# Reading a Nanobody Interface on HolC

A tryptophan at the end of a helix is the most distinctive feature of this site. Close by, a loop carries a phenylalanine, so the binder meets two large aromatic side chains beside polar groups and exposed backbone. The target is HolC, the chi subunit of DNA polymerase III, from Chromatiaceae. The binder is a nanobody, a single antibody domain that makes contact mainly through its loops CDR1, CDR2 and CDR3. Every structure and every verdict on binding here comes from computation; nothing was measured in a laboratory.

Target sequence: MIRVDFYLLTGQACEYFACRLTEKAYNLGQKIYIQTEDQRQAQVINDLLWTFRQGSFIPHSLVGTQEIIQPPVLIGYEYKFEIEMNLLINLSSKIPEFCSNFQRVVEIVDQNEHKRQLGREHYRYYRNQGYLLETHQIEPS

Starting nanobody: DVQLVESGGGLVQPGGSLRLSCAASESNFEDYVMAWYRQGPGEQRELVAVIKDERLINYADSVKGRFTISRDNAKNMVYLLMSNLRPEDTAVYYCNRPLYEPWGQGTQVTVSS

A model of the two together, with the target as the first chain:
């Protein structure tokens, strides 16, 4: 049974919040895929994971780059999984068709009205799949 | 293939300073995040500092304010300036790209009174 958590932000950057969630999940021994809107956002997340919190060193890389060793955190915008992972963090406007390969899905929604509309569309999709849904209102500061 | 050669280690007294150097034989060196790691006696290798450019630098809490990572892309070099050294900084120090499997021989730093 897949669990889907919606985080509704008020004034916080989605990218920073995604990094915080990633750190918590990584510290629990989970493998995380971060789905971004495009290559630009993927690069932003990739860089931010090095600096979002001083002293935090989460092994991570962009999908399809440089290394032979697959890290516990992968960032991409076009990805097709052939192996099961633990957590999908979706920052993209698209519903990830591969979400059934994950135990948990996270949707991060900011205050932008267009993003809120997309969030409602994603919510309906996951509900129609019969997934367990929860919504979390995240207060500023 | 990437070759990594660490140097500059030695024996120093507490409060002393050392400057470690790392020569990398990689094309496109400036495109990679580079890091310093250390491994103390009986300990796991731990990440100490990372650098890509002046905007992408991070340090472990245990060394913040005492160590400075820098790089010279023209010479394919990474440096670690260590100040106010403590006995707990005693370790073999390695440079590498994060997630790269081959390691250099490292350079020994010993802080002892």
């Amino acid at each position: 049974m897949i669990r889907v958590d919606f985080y509704l932000l008020t004034g916080q950057a989605c990218e920073y919040f995604a990094c915080r969630l990633t750190e918590k999940a990584y510290n629990l021994g989970q493998k995380i895929y971060i789905q971004t809107e495009d290559q630009r956002q993927a690069q932003v997340i990739n860089d931010l994971l090095w600096t979002f919190r001083q002293g935090s060193f989460i092994p991570h890389s962009l999908v399809g780059t440089q290394e032979i060793i697959q890290p516990p955190v992968l960032i991409g915008y076009e990805y097709k999984f052939e192996i099961e992972m633990n957590l999908l963090i979706n920052l993209s406007s698209k519903i990830p068709e591969f979400c059934s390969n994950f135990q948990r899905v996270v949707e991060i929604v900011d205050q932008n009205e267009h993003k809120r509309q997309l969030g409602r569309e994603h919510y309906r999709y996951y509900r129609n799949q019969g997934y367990l849904l929860e919504t979390h209102q995240i207060e500023p500061s | 293939d990437v070759q990594l050669v660490e140097s500059g280690g030695g024996l120093v007294q507490p409060g002393g300073s050392l400057r470690l150097s790392c020569a990398a034989s990689e094309s496109n060196f400036e495109d990679y995040v580079m890091a310093w790691y250390r491994q103390g006696p009986g300990e796991q290798r731990e990440l100490v500092a990372v650098i890509k450019d002046e905007r992408l630098i991070n340090y472990a809490d245990s060394v913040k304010g005492r160590f400075t990572i820098s790089r010279d892309n023209a010479k394919n070099m990474v440096y670690l300036l260590m100040s106010n050294l403590r006995p707990e900084d005693t370790a073999v120090y390695y440079c590498n790209r994060p997630l790269y499997e081959p390691w250099g021989q490292g350079t020994q730093v010993t802080v002892s009174s």

Both chains are numbered sequentially from their first residue. The tryptophan is the target's W50 and the phenylalanine its F57. In the starting model, the binder's V33, V50, L56 and P98 lie against W50, while L47, V50 and N58 lie against F57. N58 also hydrogen-bonds to target backbone, and in CDR3 L99 meets P71 and E101 meets I69. Each candidate below changes the parent sequence, meaning the best design so far.

## The centre of CDR2, facing W50 and F57

Is the V50Y candidate likely to gain or lose affinity for the target?

It is likely to lose a great deal of affinity, so the parent sequence stays. V50 sits in CDR2 and packs against the target's W50 and F57. With tyrosine there, the model offers no dependable placement on the target, so any new contacts are unknown. A plausible reason is size: the ring is much bulkier than the valine it replaces.

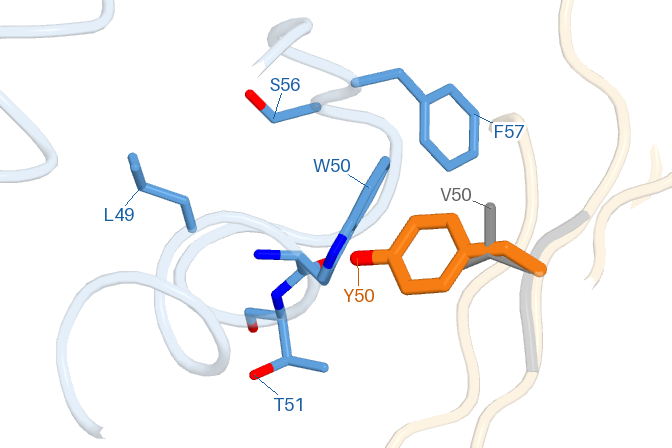
V50Y laid onto the earlier design's pose, with the old side chain gray, the new one orange and target residues including W50 and F57 blue. Each close-up shows one of several predicted models, with close polar atoms joined by dashes; the text follows the consensus of the predictions, so the two can differ.

Is V50M a stronger or weaker binder than the parent sequence?

Much weaker, by prediction, and the parent is unchanged. Methionine is nonpolar like valine, yet the docked position again cannot be trusted. Greasy character alone therefore seems not to be enough here; the longer, unbranched side chain may fit poorly between the two aromatics.

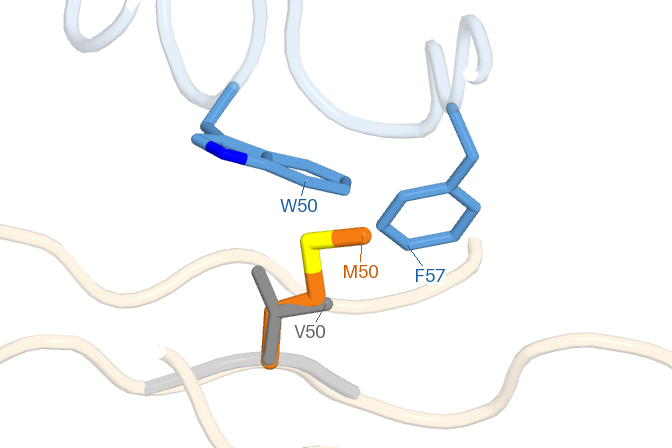
V50M laid onto the earlier design's pose, with the target's W50 and F57.

## CDR3, CDR2 and CDR1 around the site

In terms of binding, is Y100M an improvement or a regression?

Neither; it is predicted to perform about on par, and the parent sequence is kept. Y100, in CDR3, makes only slight contact with the target's E67, and M100 makes equally slight contact with Q66. Elsewhere the binder's K64 gains packing on Q54 while E101 loses its packing on I69. A side chain so loosely engaged probably has little to lose.

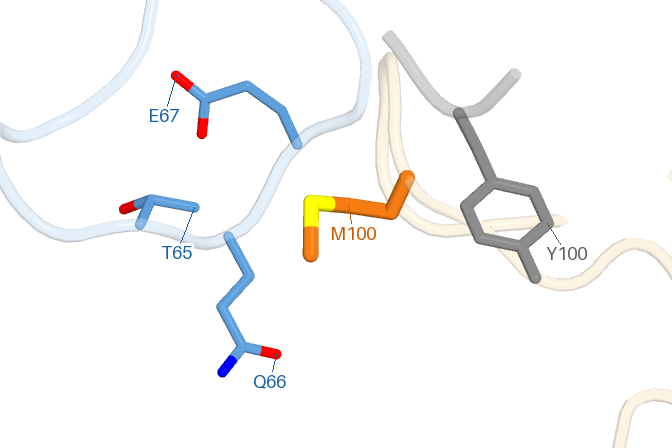
Y100M with the target's T65, Q66 and E67.

Is the L56F candidate likely to gain or lose affinity?

Likely to lose it, and by a wide margin; the parent carries on. L56, in CDR2, packs on the target's D47, W50 and T51. The phenylalanine version has no reliable modelled pose. An aromatic might seem a natural partner for W50, but the flat, larger ring probably does not fit the space leucine fills.

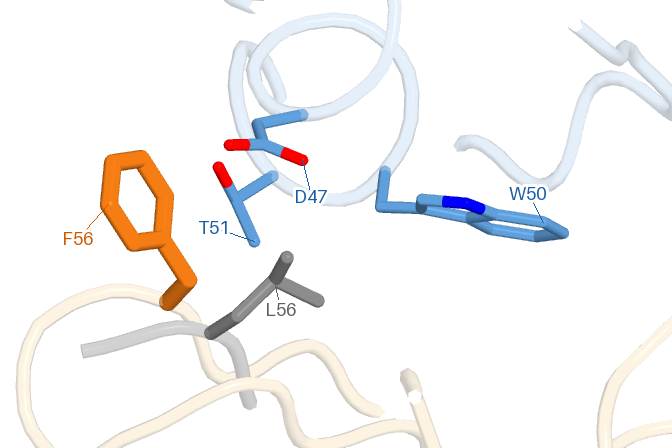
L56F with the target's D47, W50 and T51.

Is Y32T stronger or weaker than the parent sequence?

Much weaker, as computed, so it is set aside. Y32 belongs to CDR1 and has no lasting contact with the target, and the variant's placement is uncertain. The contacts do not explain the loss. Swapping a large aromatic for a small polar residue may disturb the binder's own loops, but that is a guess.

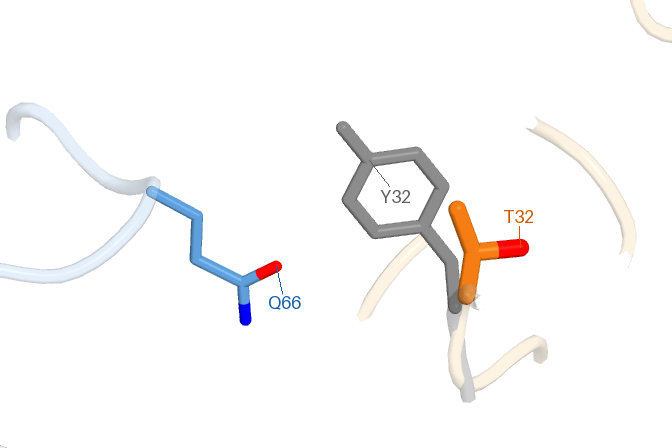
Y32T laid onto the earlier design's pose, with the target's Q66.

## CDR2 against the helix

Is L56H an improvement or a regression?

A regression, predicted to be plain rather than large, and the parent stays in place. The leucine's packing on the target's D47, W50 and T51 is at stake, and the model finds no secure arrangement for the histidine. Its polar ring is probably a poorer match for W50 than leucine's nonpolar side chain.

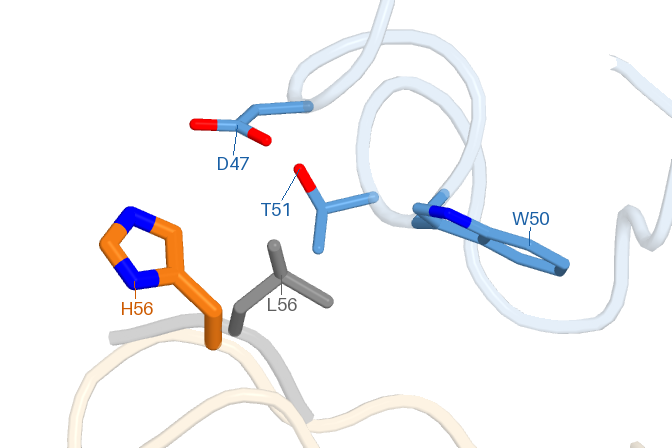
L56H laid onto the earlier design's pose, with the target's D47, W50 and T51.

Is V50T likely to gain or lose affinity?

It is likely to lose much of it, leaving the parent sequence as it was. Threonine is close to valine in size but brings a hydroxyl group to the spot facing the target's W50 and F57. No trustworthy pose results. Since size barely changes, the added polarity is the likelier problem.

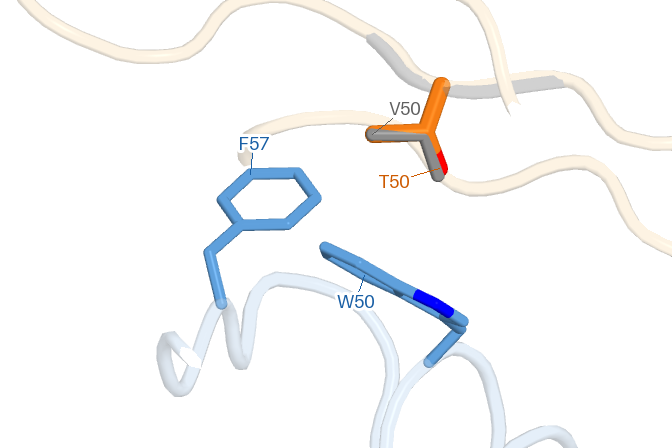
V50T laid onto the earlier design's pose, with the target's W50 and F57.

## Charged positions in CDR3 and CDR2

Is R97K a stronger or weaker binder than the parent?

Weaker by a wide margin, according to the prediction, and not carried forward. R97, in CDR3, only brushes the target's Q66 and E67. Lysine keeps the positive charge, yet the variant's pose is unclear. Charge alone evidently does not preserve the prediction, and such light contacts do not show what else arginine supplies.

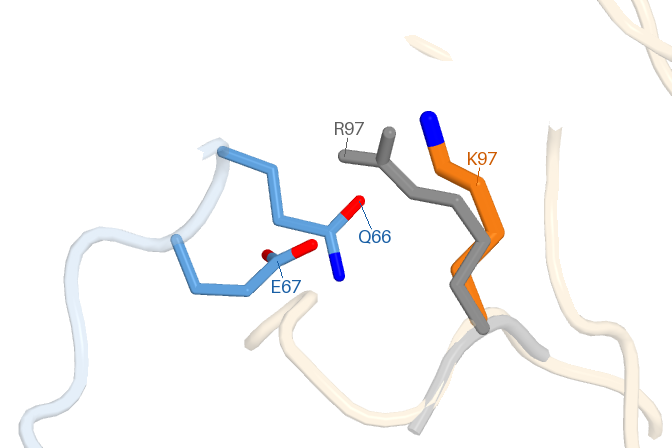
R97K laid onto the earlier design's pose, with the target's Q66 and E67.

Is R55L an improvement or a regression?

A large regression, by prediction, so the parent is retained. R55 lies in CDR2 but has no settled contact with the target, and the leucine variant cannot be placed with confidence. The edit trades a charged side chain for a greasy one, but nothing at the interface accounts for the size of the loss.

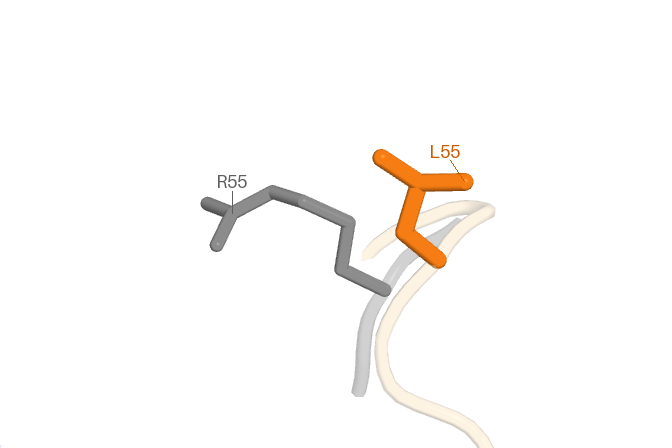
R55L laid onto the earlier design's pose, with no target residue close enough to be drawn.

Is E101S likely to gain or lose affinity?

Likely to gain, and substantially: E101S becomes the new parent sequence. E101, in CDR3, packs on the target's I69, whereas S101 makes no firm contact. Elsewhere, the binder's A60 now packs on F57. The gain comes despite a lost contact, which suggests that a charged side chain beside nonpolar I69 was a poor match, and that a small neutral one is easier to accommodate.

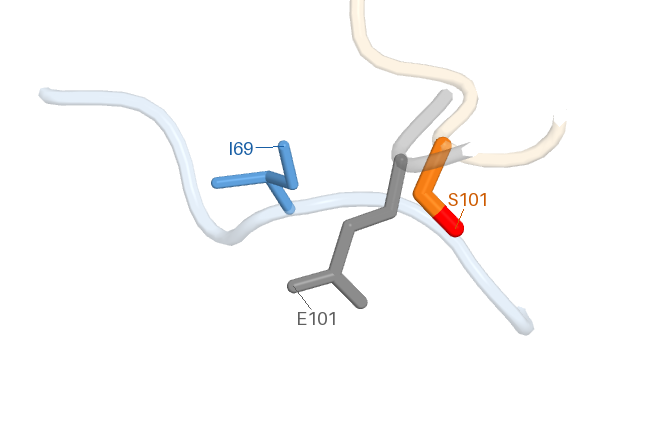
E101S with the target's I69.

## CDR2 beside D47, W50 and T51

With S101 in place, is L56Q stronger or weaker than the parent?

Much weaker, the model predicts, so the parent keeps its leucine. That leucine still packs on the target's D47, W50 and T51. Glutamine yields no pose worth relying on. It is a similar length but polar, which probably suits the face of W50 less well.

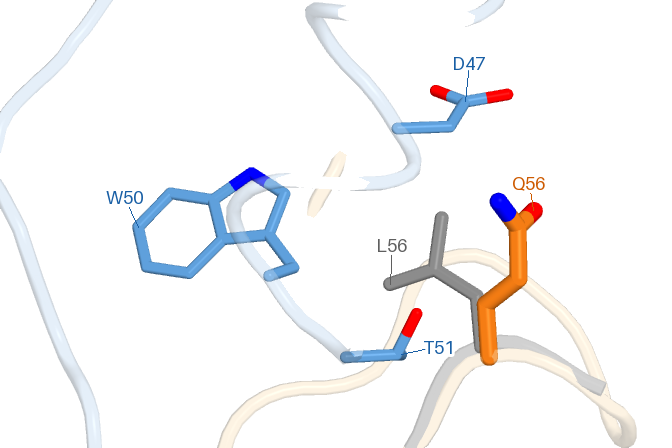
L56Q laid onto the earlier design's pose, with the target's D47, W50 and T51.

Is L56H, now tried on the E101S parent, an improvement or a regression?

A regression again, this time predicted to be large, and the parent is untouched. The same three target contacts are at risk and the variant again lacks a convincing pose. The edit fares badly in both backgrounds, consistent with a polar ring being a poor stand-in for leucine.

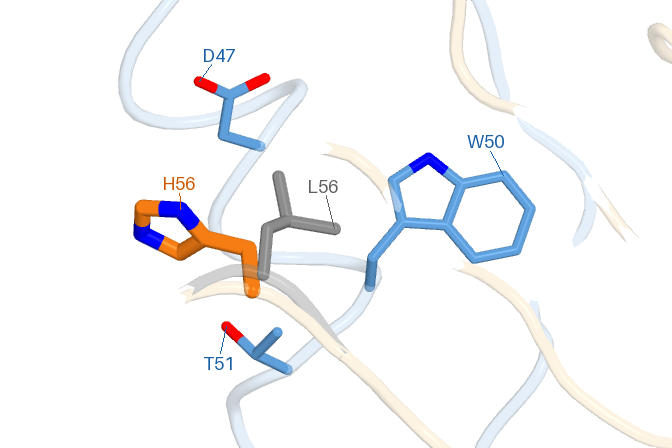
L56H laid onto the pose of the earlier design, with the target's D47, W50 and T51.

Is R55Y likely to gain or lose affinity?

It is likely to lose a great deal, so R55 remains. In this parent R55 lightly touches the target's T51; Y55 holds no steady contact. So slight a change cannot explain so large a drop. Both R55L and R55Y remove a positive charge, which may matter, though the contacts do not show how.

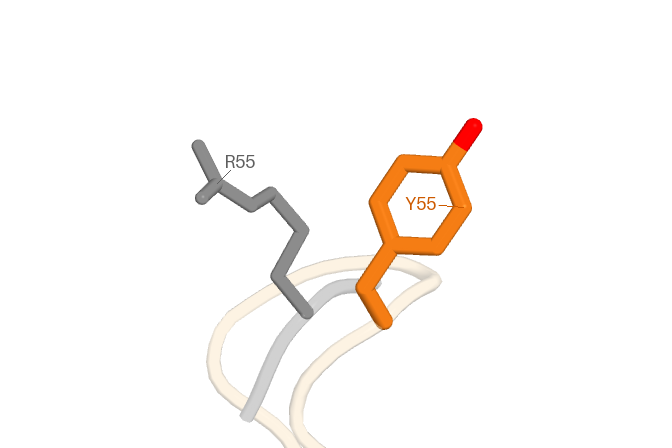
R55Y, with no target residue close enough to be drawn.

## CDR3 along H60, I68 and P71

Is L99Y a stronger or weaker binder than the parent sequence?

Much weaker, by prediction, and L99 is kept. L99 packs on the target's H60, I68 and P71, and its backbone pairs with that of I69. Y99 instead packs on W50 and P59, and its side chain hydrogen-bonds to the backbone of F57. The binder's N58 also gains a bond to the backbone of R53. New bonds do not rescue the candidate, perhaps because the bulkier, more polar side chain gives up the leucine's nonpolar contacts and backbone pairing.

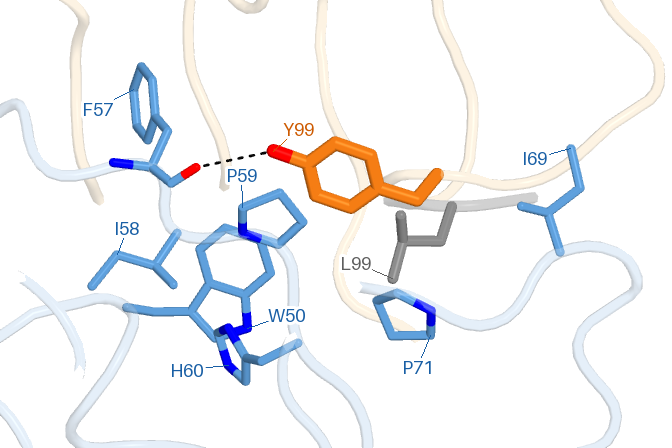
L99Y with target residues including W50, F57, H60, I69 and P71.

## The end of CDR2, along R53 to F57

Is I57H an improvement or a regression?

A regression, predicted to be plain, and the parent stands. The backbone of residue 57 hydrogen-bonds to the target's Q54 both before and after. N58 gains a bond to the backbone of R53, while L99 loses its packing on H60. These mixed changes do not settle the cause; replacing a greasy side chain with a polar ring may contribute.

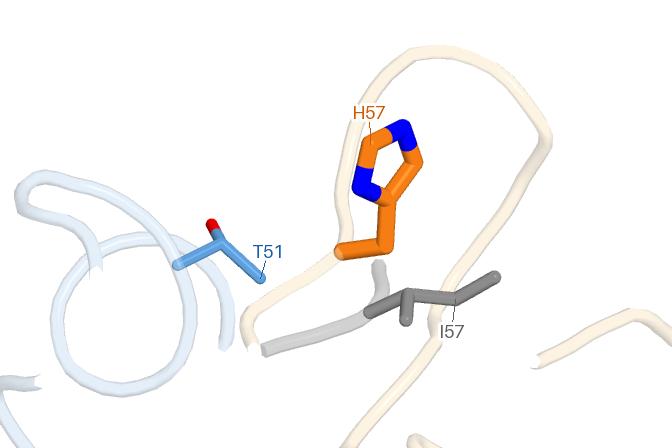
I57H with the target's T51.

Is N58L likely to gain or lose affinity?

Likely to lose it heavily, so the asparagine stays. N58's side chain hydrogen-bonds to the backbone of the target's W50, G55 and S56, and packs on Q54 and F57. Leucine is similar in size but cannot make those hydrogen bonds, which probably accounts for the loss. Its own pose is not dependable.

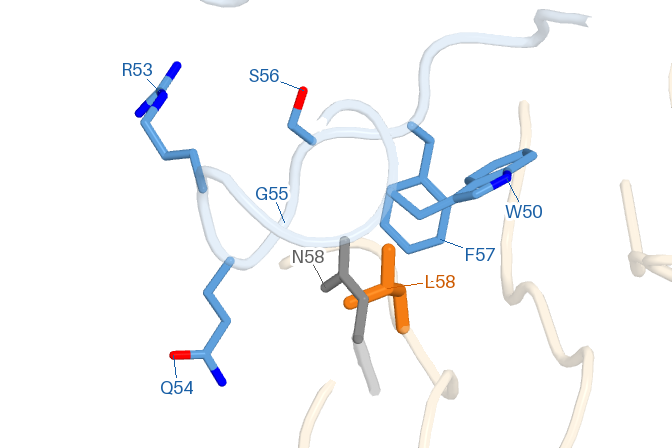
N58L with target residues including W50, G55, S56 and F57.

Is Y59W stronger or weaker than the parent?

Stronger, by a plain predicted margin, and the edit is carried forward. The backbone of residue 59 keeps its hydrogen bonds to the target's Q54 and G55, while the tryptophan side chain adds packing on Q54. N58 gains a bond to the backbone of R53, and D61 one to Q54. In exchange, I57 loses its backbone bond to Q54 and A60 its packing on F57. The larger aromatic surface plausibly helps cover Q54.

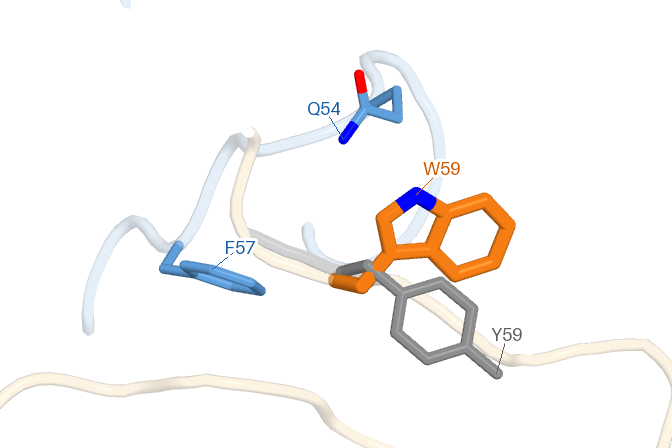
Y59W with the target's Q54 and F57.

## The assembled interface

The best design overall carries E101S/Y59W and is predicted to bind far better than the starting nanobody.

Final nanobody: DVQLVESGGGLVQPGGSLRLSCAASESNFEDYVMAWYRQGPGEQRELVAVIKDERLINWADSVKGRFTISRDNAKNMVYLLMSNLRPEDTAVYYCNRPLYSPWGQGTQVTVSS

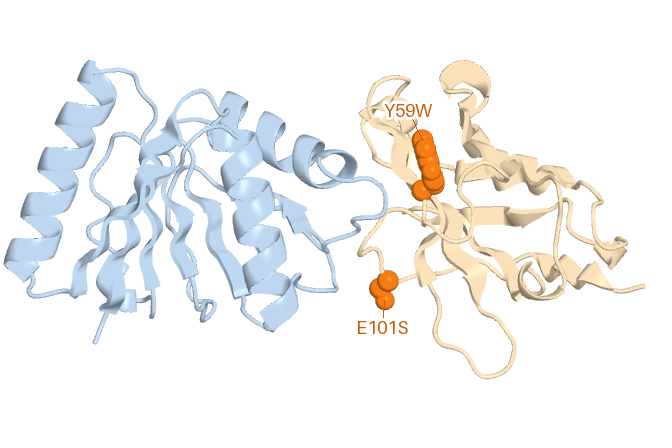
The whole final complex, with the target pale blue, the binder pale orange and the side chains that differ from the start shown as orange spheres.

## What this target wants from a binder

The predictions favor compact, nonpolar side chains over W50 and F57. At position 50, valine outranks a bulky aromatic, a longer nonpolar chain and a polar residue of its own size. At 56, leucine outranks phenylalanine, histidine and glutamine, so both polarity and an aromatic ring are best avoided there. V33, L47 and P98 also line this surface, but no edit tests them.

Beside it, the R53 to S56 stretch offers backbone to bond with. Asparagine at 58 suits it, and leucine does not. At 59 a broad aromatic is favored, with tryptophan ahead of tyrosine. Isoleucine at 57 is preferred to histidine, for reasons that remain unclear.

In CDR3, position 99 favors leucine near H60, I68 and P71, not tyrosine. Position 101 favors a small neutral serine over a charged glutamate, and in the final model S101 packs on I68. Position 100 appears tolerant, at least of methionine.

Y32, R55 and R97 deserve caution: they touch the target little or not at all, yet every edit tried there is predicted to cost much affinity. A sparse contact list is not proof that a residue is free to change.